# Fitting an antibody Fv to a STAS domain

The binder covers a helical face and its flanking loops on a STAS domain-containing protein from Pseudomonadota. This surface mixes leucines, valines and prolines with charged aspartates and arginines.

Target: MLVLPATVGISDARDVLRLLKQALVREPADQLVIDAGGLHDFDSSVLAVLLECRRLAQASGRSFAMRSPPSRLSQLARLHGVQELLGLNGEPAASVAPA

Starting Fv: VH: QVQLVQSGAEVKKPGASVKVSCKASGYTFTSYEMHWVRQAPGQGLEWVGWIVAENGNTFYAQKFRGRVTMTRDTSISTAYMELSRLRSDDTAVYYCARYDFRSVFKNEGFDPWGRGTLVTVSS VL: QAVLTQPPSVSGAPGQRVTISCTGSSSNIGDYLSVHWYQQLPGTAPKLLIYENNKRPSGVPDRFSGSKSGTSASLAITGLQAEDEADYYCQSEDISSAEFVFGGGTQLTVL

The predicted pose of the binder on its target:
Amino acid sequence: MLVLPATVGISDARDVLRLLKQALVREPADQLVIDAGGLHDFDSSVLAVLLECRRLAQASGRSFAMRSPPSRLSQLARLHGVQELLGLNGEPAASVAPA
Amino acid sequence: QVQLVQSGAEVKKPGASVKVSCKASGYTFTSYEMHWVRQAPGQGLEWVGWIVAENGNTFYAQKFRGRVTMTRDTSISTAYMELSRLRSDDTAVYYCARYDFRSVFKNEGFDPWGRGTLVTVSS
Amino acid sequence: QAVLTQPPSVSGAPGQRVTISCTGSSSNIGDYLSVHWYQQLPGTAPKLLIYENNKRPSGVPDRFSGSKSGTSASLAITGLQAEDEADYYCQSEDISSAEFVFGGGTQLTVL
């Protein structure tokens, strides 16, 4: 299971991804689980990190799942049309307006 | 009780290969990584690479890629490092060291270390 | 090829405090990366002394302490004793290469 840091933004997303790739090479499980329970300060660059982790999981024959995503992450994924790819389909009942 | 017991000293000629072993005891071998670190006489520590004991995945320092191969045998809790096309500047003590990697944001360093295996490469 | 920079030597008298610096860059002593320290007594293998910047493994006396600030780390030894005479290495991970990196080592002499 790979744990996201508290902050992932445009200035550090590449570094976070590099560290997650190292952890992914070490991970023995057949399912790659990304734990976002501690993530609280992020922009859309976190979606790029997660999509690359999903791609790498698929390339190694693994399934991909998210654990404990903050609702704001699910909302951001929906805005960018990647909620199904990331398994972030749980959303609030309220309709979403563009930012 | 956690111990890493390494194979004995080796003397090799340039162009040969060497395979160093590291037998683990006192812990669950497959729950950890094994790293290899070398130290030339009178010099500092130089990281060579790691192997994940459970799945055999490896990562090598760029300096050694193409010459180093790390393997393990989980049935006897033993890690191996093989270095090929030896040169005189490969003369060093080669250490194995256990590493507990839980995430990129929490780790516990190298503990313990083997006592080292001296590899001497001379013509 | 020391990616992390340490002074080559430091010295102190018994009972004194000494510090050993370890200077790197944001790619190896940054927000996401831990610094570890190792003691190597003459003729022996390195031994873990400090991990995760400032934590001591069981059996390491509390006169050894570590800290990290910005792109630098420091090992402090108080109450210096003759048996502390050894080489000391800092170690971290370089985020860009994904390699593990050591400082060049510091030889501590107890006067």
């Amino acid at each position: 299971m790979l744990v996201l840091p508290a902050t992932v933004g445009i200035s550090d997303a590449r570094d976070v991804l590099r560290l997650l790739k190292q952890a992914l090479v070490r991970e023995p499980a057949d399912q790659l689980v990304i734990d976002a329970g501690g993530l609280h300060d992020f922009d859309s660059s976190v979606l790029a990190v997660l999509l690359e982790c999903r791609r790498l999981a698929q390339a190694s024959g693994r399934s991909f799942a998210m654990r404990s995503p903050p609702s704001r992450l699910s909302q951001l994924a929906r805005l960018h049309g990647v909620q199904e790819l990331l398994g972030l389909n749980g959303e609030p009942a309220a309709s979403v307006a563009p930012a | 009780q956690v111990q890493l017991v390494q194979s004995g000293a080796e003397v090799k000629k340039p162009g040969a290969s060497v395979k160093v072993s590291c037998k683990a005891s006192g812990y669950t071998f497959t729950s950890y990584e094994m790293h290899w670190v070398r130290q030339a006489p009178g010099q500092g520590l130089e990281w060579v690479g790691w192997i994940v004991a459970e799945n055999g995945n490896t990562f090598y320092a760029q300096k050694f890629r193409g010459r180093v191969t790390m393997t393990r045998d989980t049935s006897i809790s033993t890690a191996y490092m093989e270095l090929s096309r030896l040169r005189s500047d490969d003369t060093a003590v080669y250490y194995c060291a256990r590493y507990d990697f839980r995430s990129v944001f929490k780790n516990e360093g190298f503990d313990p270390w083997g006592r080292g295996t001296l590899v001497t490469v001379s013509s | 090829q020391a990616v992390l920079t340490q002074p080559p030597s430091v010295s102190g008298a018994p009972g004194q405090r000494v510090t050993i610096s370890c200077t790197g860059s944001s790619s190896n002593i940054g927000d996401y990366l831990s610094v570890h320290w190792y003691q190597q007594l003459p003729g022996t293998a390195p031994k873990l002394l400090i991990y995760e910047n400032n934590k001591r493994p069981s059996g390491v006396p509390d006169r050894f302490s570590g800290s990290k600030s910005g792109t630098s780390a420091s090992l402090a030894i108080t109450g210096l004793q003759a048996e502390d005479e050894a080489d000391y290495y800092c170690q971290s991970e370089d985020i860009s290469s994904a390699e593990f990196v050591f400082g060049g080592g510091t030889q501590l002499t107890v006067l």

Numbering runs sequentially along each chain, without an antibody numbering scheme. Binder residues are labelled heavy or light, and all others belong to the target. Every structure and outcome here comes from computation, with nothing measured experimentally.

At the start, heavy Glu33, Trp50, Val52 and Phe101 surround target Arg26. Heavy Val104 and Phe105 join light Leu33 and Ile95 around target Leu19, while light Tyr32 lies against target Pro5, Asp12 and Val16.

Trial 1. The variant with heavy Asn57Phe and light Ala98Tyr is predicted to lose much of its affinity. The original residues hydrogen-bond to the target's Val25 backbone and touch Gln22, respectively. Two large rings may crowd these sites, but the model gives no reliable arrangement in which to check.

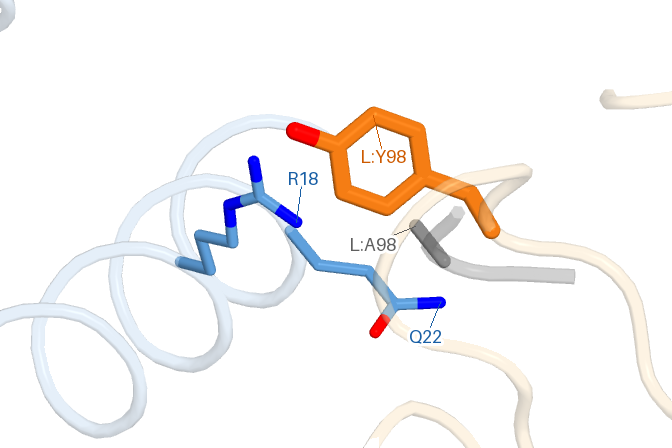
Light Ala98Tyr near target Arg18 and Gln22, with the old side chain gray, the new one orange and the target's residues blue. Here and below, any dashes link polar atoms that lie close in one sampled model; some don't hold up in repeat predictions, and the text doesn't count them.

Trial 2. The computed outcome of light Ser96Asp and Phe100Tyr is improved binding. Two glancing contacts from CDR-L3 become specific: the aspartate forms a salt bridge with target Arg18, and the tyrosine hydrogen-bonds to Arg26. Both offer oxygen to an arginine, so either could contribute. The pair enters the working design.

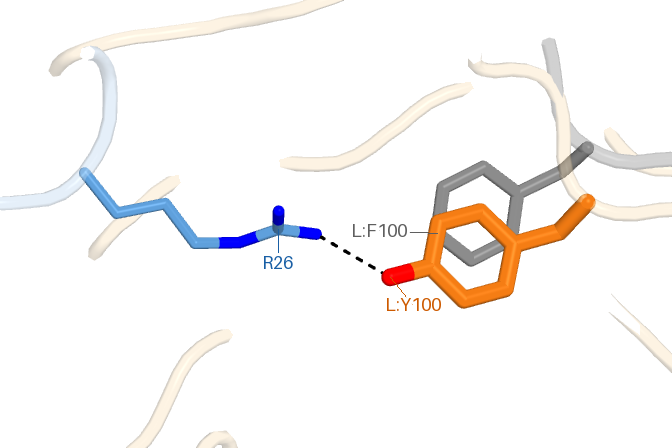
Light Phe100Tyr beside target Arg26.

Trial 3. With heavy Ser103Gly, heavy Asn107Gln and light Glu93Gln, predicted binding strength is higher than for the working design. Heavy position 103 still makes no lasting contact, heavy Gln107 now grazes target Leu19, and light Gln93 keeps the hydrogen bond to target Gln22. Light Ile95 gains packing against target Arg18, while heavy Phe101 leaves target Ala23. These shifts do not clearly explain the gain. All three mutations are kept.

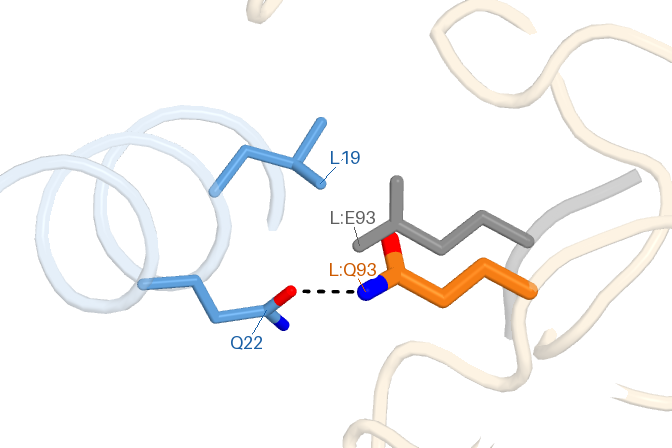
Light Glu93Gln with target Leu19 and Gln22.

Trial 4. With light Tyr32Trp, Ile95Val and Tyr100Met in place, the binder is expected to underperform the working design. Tryptophan preserves the packing but loses hydrogen bonds to target Asp12 and the Thr7 backbone. The shorter valine no longer reaches Asp15, and methionine gives up the hydrogen bond to Arg26. Any of these losses could matter, and the set is dropped.

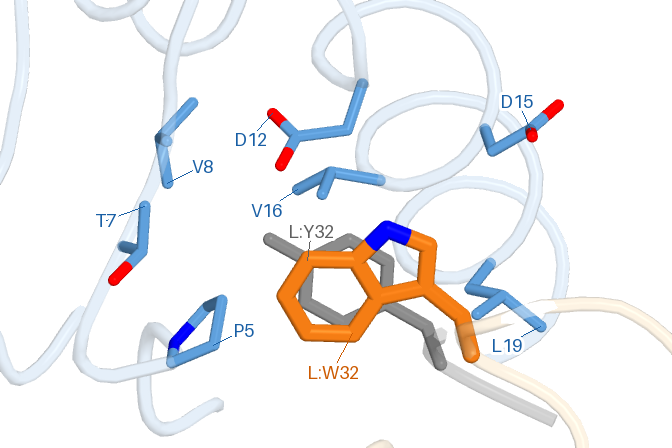
Light Tyr32Trp among target Pro5, Thr7, Asp12 and Val16.

Trial 5. The heavy Asn55Ile and Asn57Lys variant gains predicted affinity. These CDR-H2 asparagines hydrogen-bond to the target backbone at Arg26 and Val25. In their place, isoleucine rests against Arg26 and Pro28, and lysine lies against Val25. Burying nonpolar surface here may be worth more than hydrogen bonds that water can also supply. Both mutations carry forward.

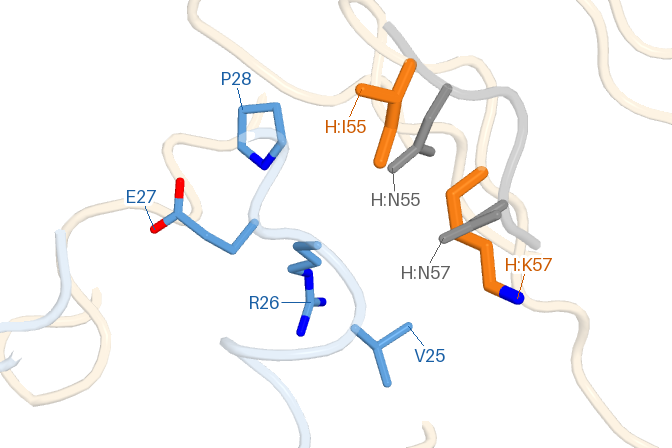
Heavy Asn55Ile and Asn57Lys along target Val25 to Pro28.

Trial 6. For heavy Glu33Asp with light Leu33Glu, the modelled outcome is a large loss of binding. The first shortens the salt-bridge partner of target Arg26, and the second puts a charge where leucine meets target Leu19. Both are plausible costs, but the complex is too uncertain to show new contacts. Neither is kept.

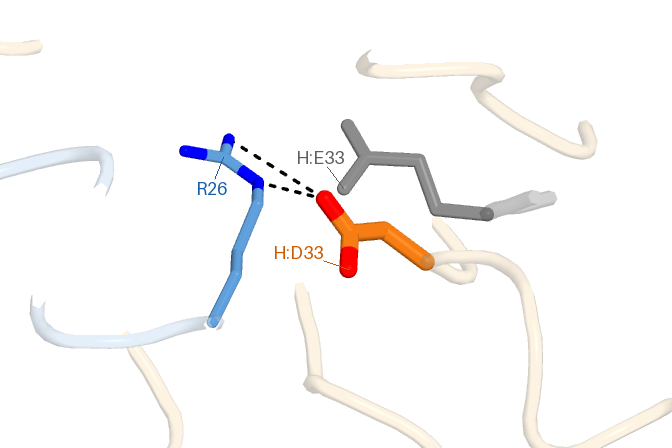
Heavy Glu33Asp near target Arg26.

Trial 7. Computed binding strength for light Tyr32Phe and Leu33Gly is lower than for the working design, which stands. Phenylalanine loses the hydrogen bonds to target Thr7 and Asp12 but extends its packing to Asp15 and Leu19. Glycine removes leucine's contact with Leu19, which may be the cost, although the trial does not separate the two mutations.

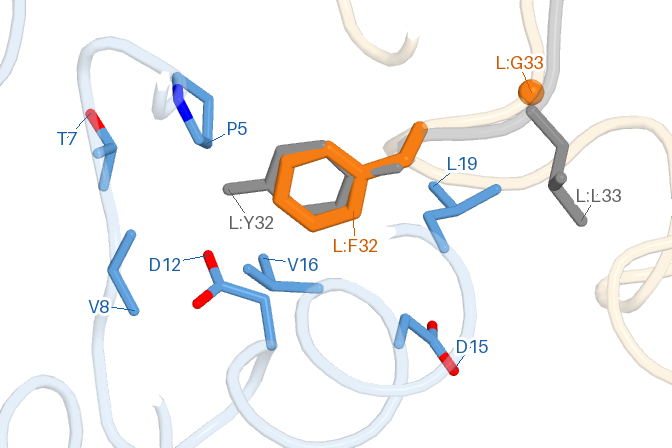
Light Tyr32Phe and Leu33Gly with target Pro5, Asp12, Val16 and Leu19.

Trial 8. Carrying light Gln93Leu and Ile95Leu, the binder is predicted to roughly match the working design. Light Leu93 loses the hydrogen bond to target Gln22, and light Ala98 also leaves that residue. Light Leu95 keeps the packing on target Asp15, Arg18 and Leu19 and adds a backbone hydrogen bond to Arg18. Gains and losses may cancel, and neither mutation is adopted.

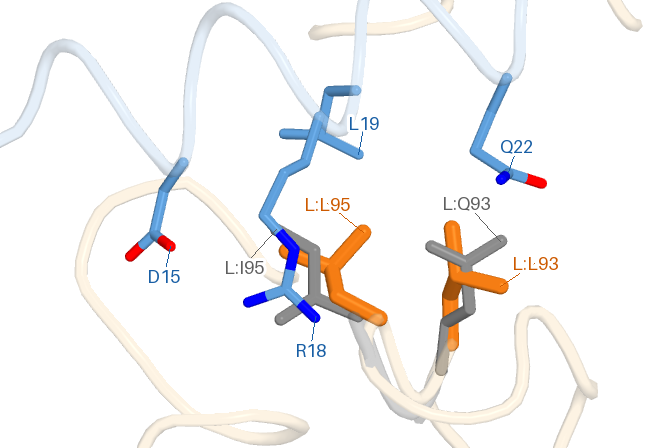
Light Gln93Leu and Ile95Leu facing target Asp15, Arg18, Leu19 and Gln22.

Trial 9. The variant with heavy Trp50Glu and light Asp96Gln suffers a large drop in predicted affinity and is set aside. Glutamate trades the ring's packing on target Arg26 for a salt bridge, while light Tyr100 loses its hydrogen bond there. Glutamine forfeits the salt bridge to target Arg18. The new charge pair apparently cannot repay these losses, even with heavy Phe59 now touching target Val25 and Arg26.

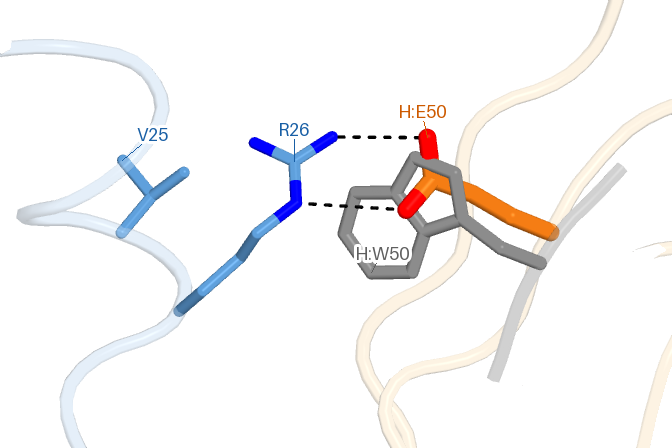
Heavy Trp50Glu beside target Val25 and Arg26.

Trial 10. The predicted result of heavy Glu33Asp with light Asp96Ala is much weaker binding, so both are dropped. Aspartate still pairs with target Arg26 but lacks glutamate's packing, and alanine cannot pair with Arg18. Reach at the first site or charge at the second, perhaps both, seems important.

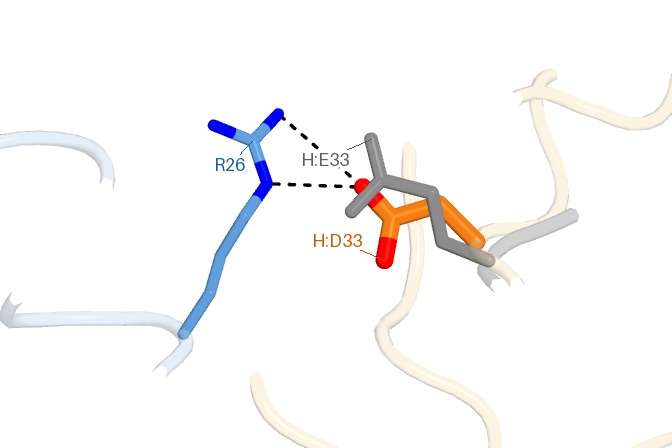
Heavy Glu33Asp and target Arg26.

Trial 11. Modelled binding strength for heavy Val104Ala and Phe105Asn falls below that of the working design. The original CDR-H3 pair covers target Pro5, Val16, Leu19, Leu20 and Ala23. Neither replacement holds a contact, and light Leu33 also loses target Leu19. Uncovering this hydrophobic patch probably explains the decline, and the original pair stays.

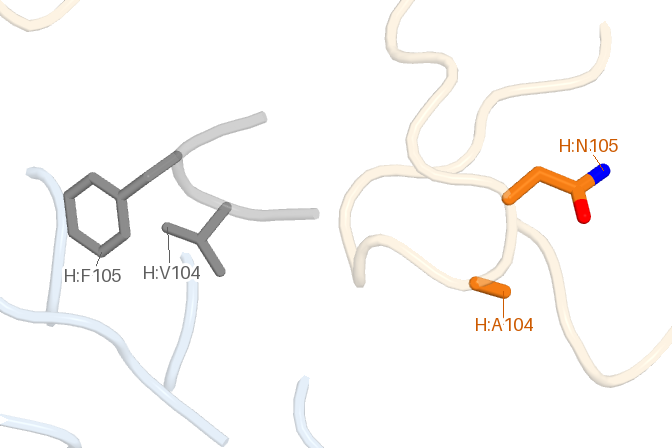
Heavy Val104Ala and Phe105Asn, with the old binder laid onto the new pose.

Trial 12. With heavy Lys57Glu and light Ile95Trp, the binder is expected to fall far short of the working design. Glutamate only brushes target Val25, where lysine packs. Tryptophan keeps Arg18 but loses Asp15 and Leu19, and light Ala98 parts from target Gln22. The ring may be too bulky for isoleucine's place on the helix. Both mutations are discarded.

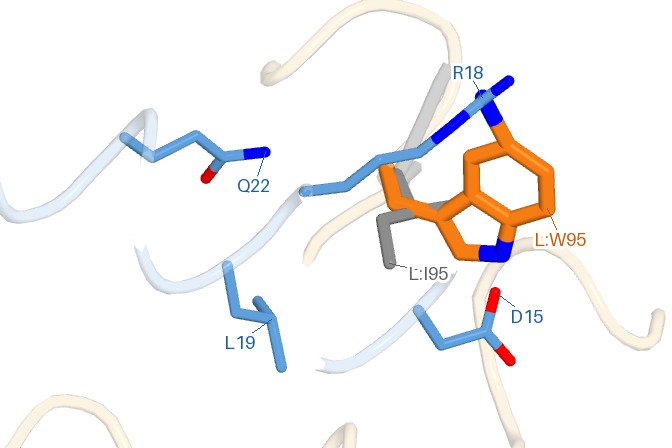
Light Ile95Trp with target Asp15, Arg18, Leu19 and Gln22.

Trial 13. The heavy Glu33Gln and Ile55Phe variant loses predicted affinity sharply and is not kept. Glutamine still touches target Arg26 but, being neutral, forms no salt bridge. Phenylalanine keeps Pro28 and loses Arg26, while heavy Glu54 leaves target Pro28. A looser hold on the arginine is a likely cause.

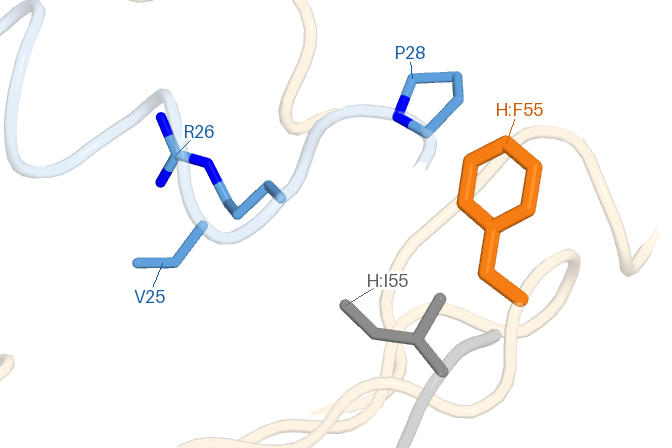
Heavy Ile55Phe near target Val25, Arg26 and Pro28.

Trial 14. The computed effect of light Asp31Thr and Tyr32Phe is improved binding, and both join the working design. Light position 31 has no stable contact before or after. Phenylalanine sheds tyrosine's hydrogen bonds, keeps its packing and adds target Asp15. The hydroxyl therefore seems dispensable here, and removing a negative charge near the target's aspartates may also help.

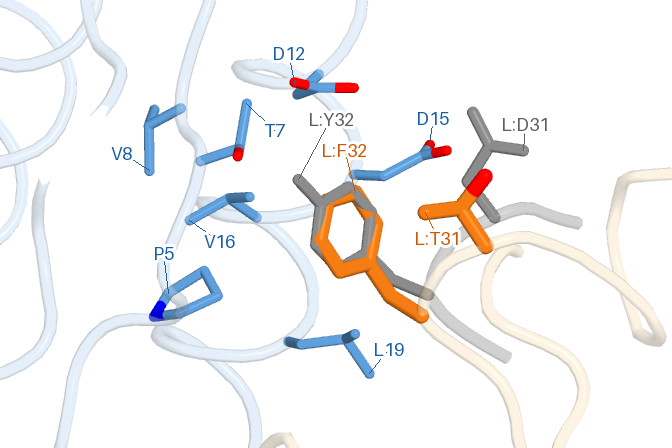
Light Asp31Thr and Tyr32Phe by target Pro5, Asp12, Asp15 and Val16.

Trial 15. For heavy Val52Ile, heavy Phe105Val and light Asp96Ala, predicted binding strength is far below that of the working design, which is retained. The mutations enlarge a neighbour of target Arg26, shrink the cover over Pro5, Val16, Leu19 and Leu20, and remove the charged partner of Arg18. No trustworthy complex emerges, so the cause stays open.

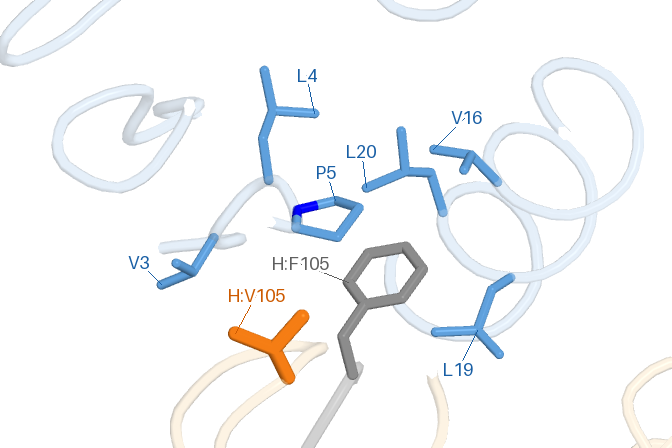
Heavy Phe105Val with target Pro5, Val16, Leu19 and Leu20.

Trial 16. With light Leu33Val and Ile95Arg in place, the binder is predicted to bind far more weakly than the working design. Valine loses leucine's contact with target Leu19. Arginine gains a salt bridge to Asp15 but stops packing against Arg18, whose like charge may repel it. Neither mutation is kept.

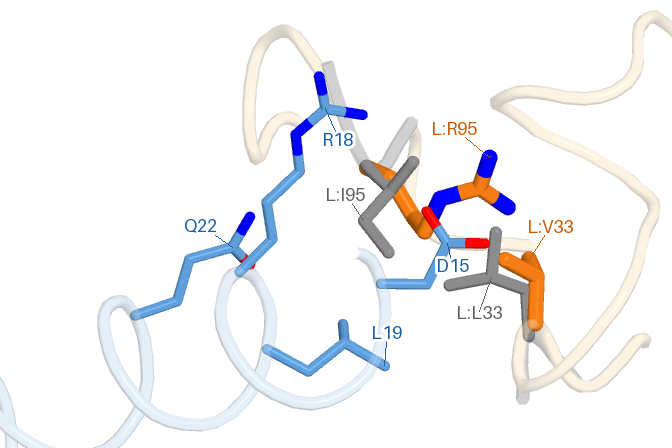
Light Leu33Val and Ile95Arg facing target Asp15, Arg18, Leu19 and Gln22.

The best design combines the mutations of trials 2, 3, 5 and 14. It has a confidently modelled interface and is predicted to bind far better than the starting Fv.

Final Fv: VH: QVQLVQSGAEVKKPGASVKVSCKASGYTFTSYEMHWVRQAPGQGLEWVGWIVAEIGKTFYAQKFRGRVTMTRDTSISTAYMELSRLRSDDTAVYYCARYDFRGVFKQEGFDPWGRGTLVTVSS VL: QAVLTQPPSVSGAPGQRVTISCTGSSSNIGTFLSVHWYQQLPGTAPKLLIYENNKRPSGVPDRFSGSKSGTSASLAITGLQAEDEADYYCQSQDIDSAEYVFGGGTQLTVL

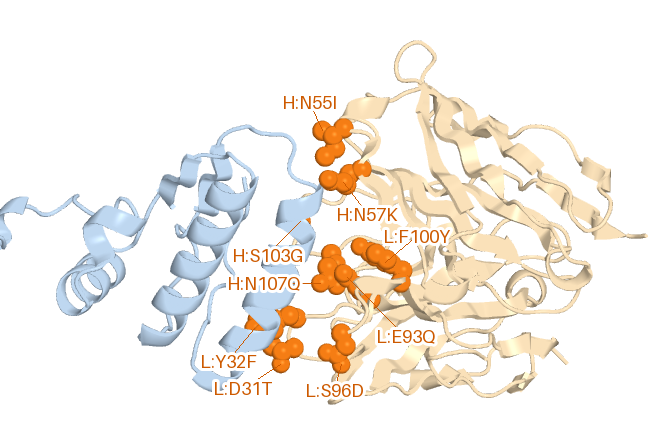
The whole final complex, with the target pale blue, the binder pale orange and side chains that differ from the start as orange spheres.

The predictions favor a binder that partners both target arginines and covers the hydrophobic patch around Leu19. Target Arg26 is best served by a full-length acid at heavy Glu33, a ring at heavy Trp50 and a hydroxyl at light Tyr100, and target Arg18 by the acid at light Asp96. The patch suits substantial nonpolar side chains: heavy Val104 and Phe105, light Phe32 and Leu33, and isoleucine or perhaps leucine at light 95. Heavy Ile55 and Lys57 extend the packing to target Pro28 and Val25.

The predictions disfavor shortening or neutralizing those acids, shrinking the hydrophobic cover or making it polar, and placing tryptophan or arginine at light 95. A new salt bridge does not rescue variants that also give up packing. Because every trial combines mutations, each single-position preference remains an inference.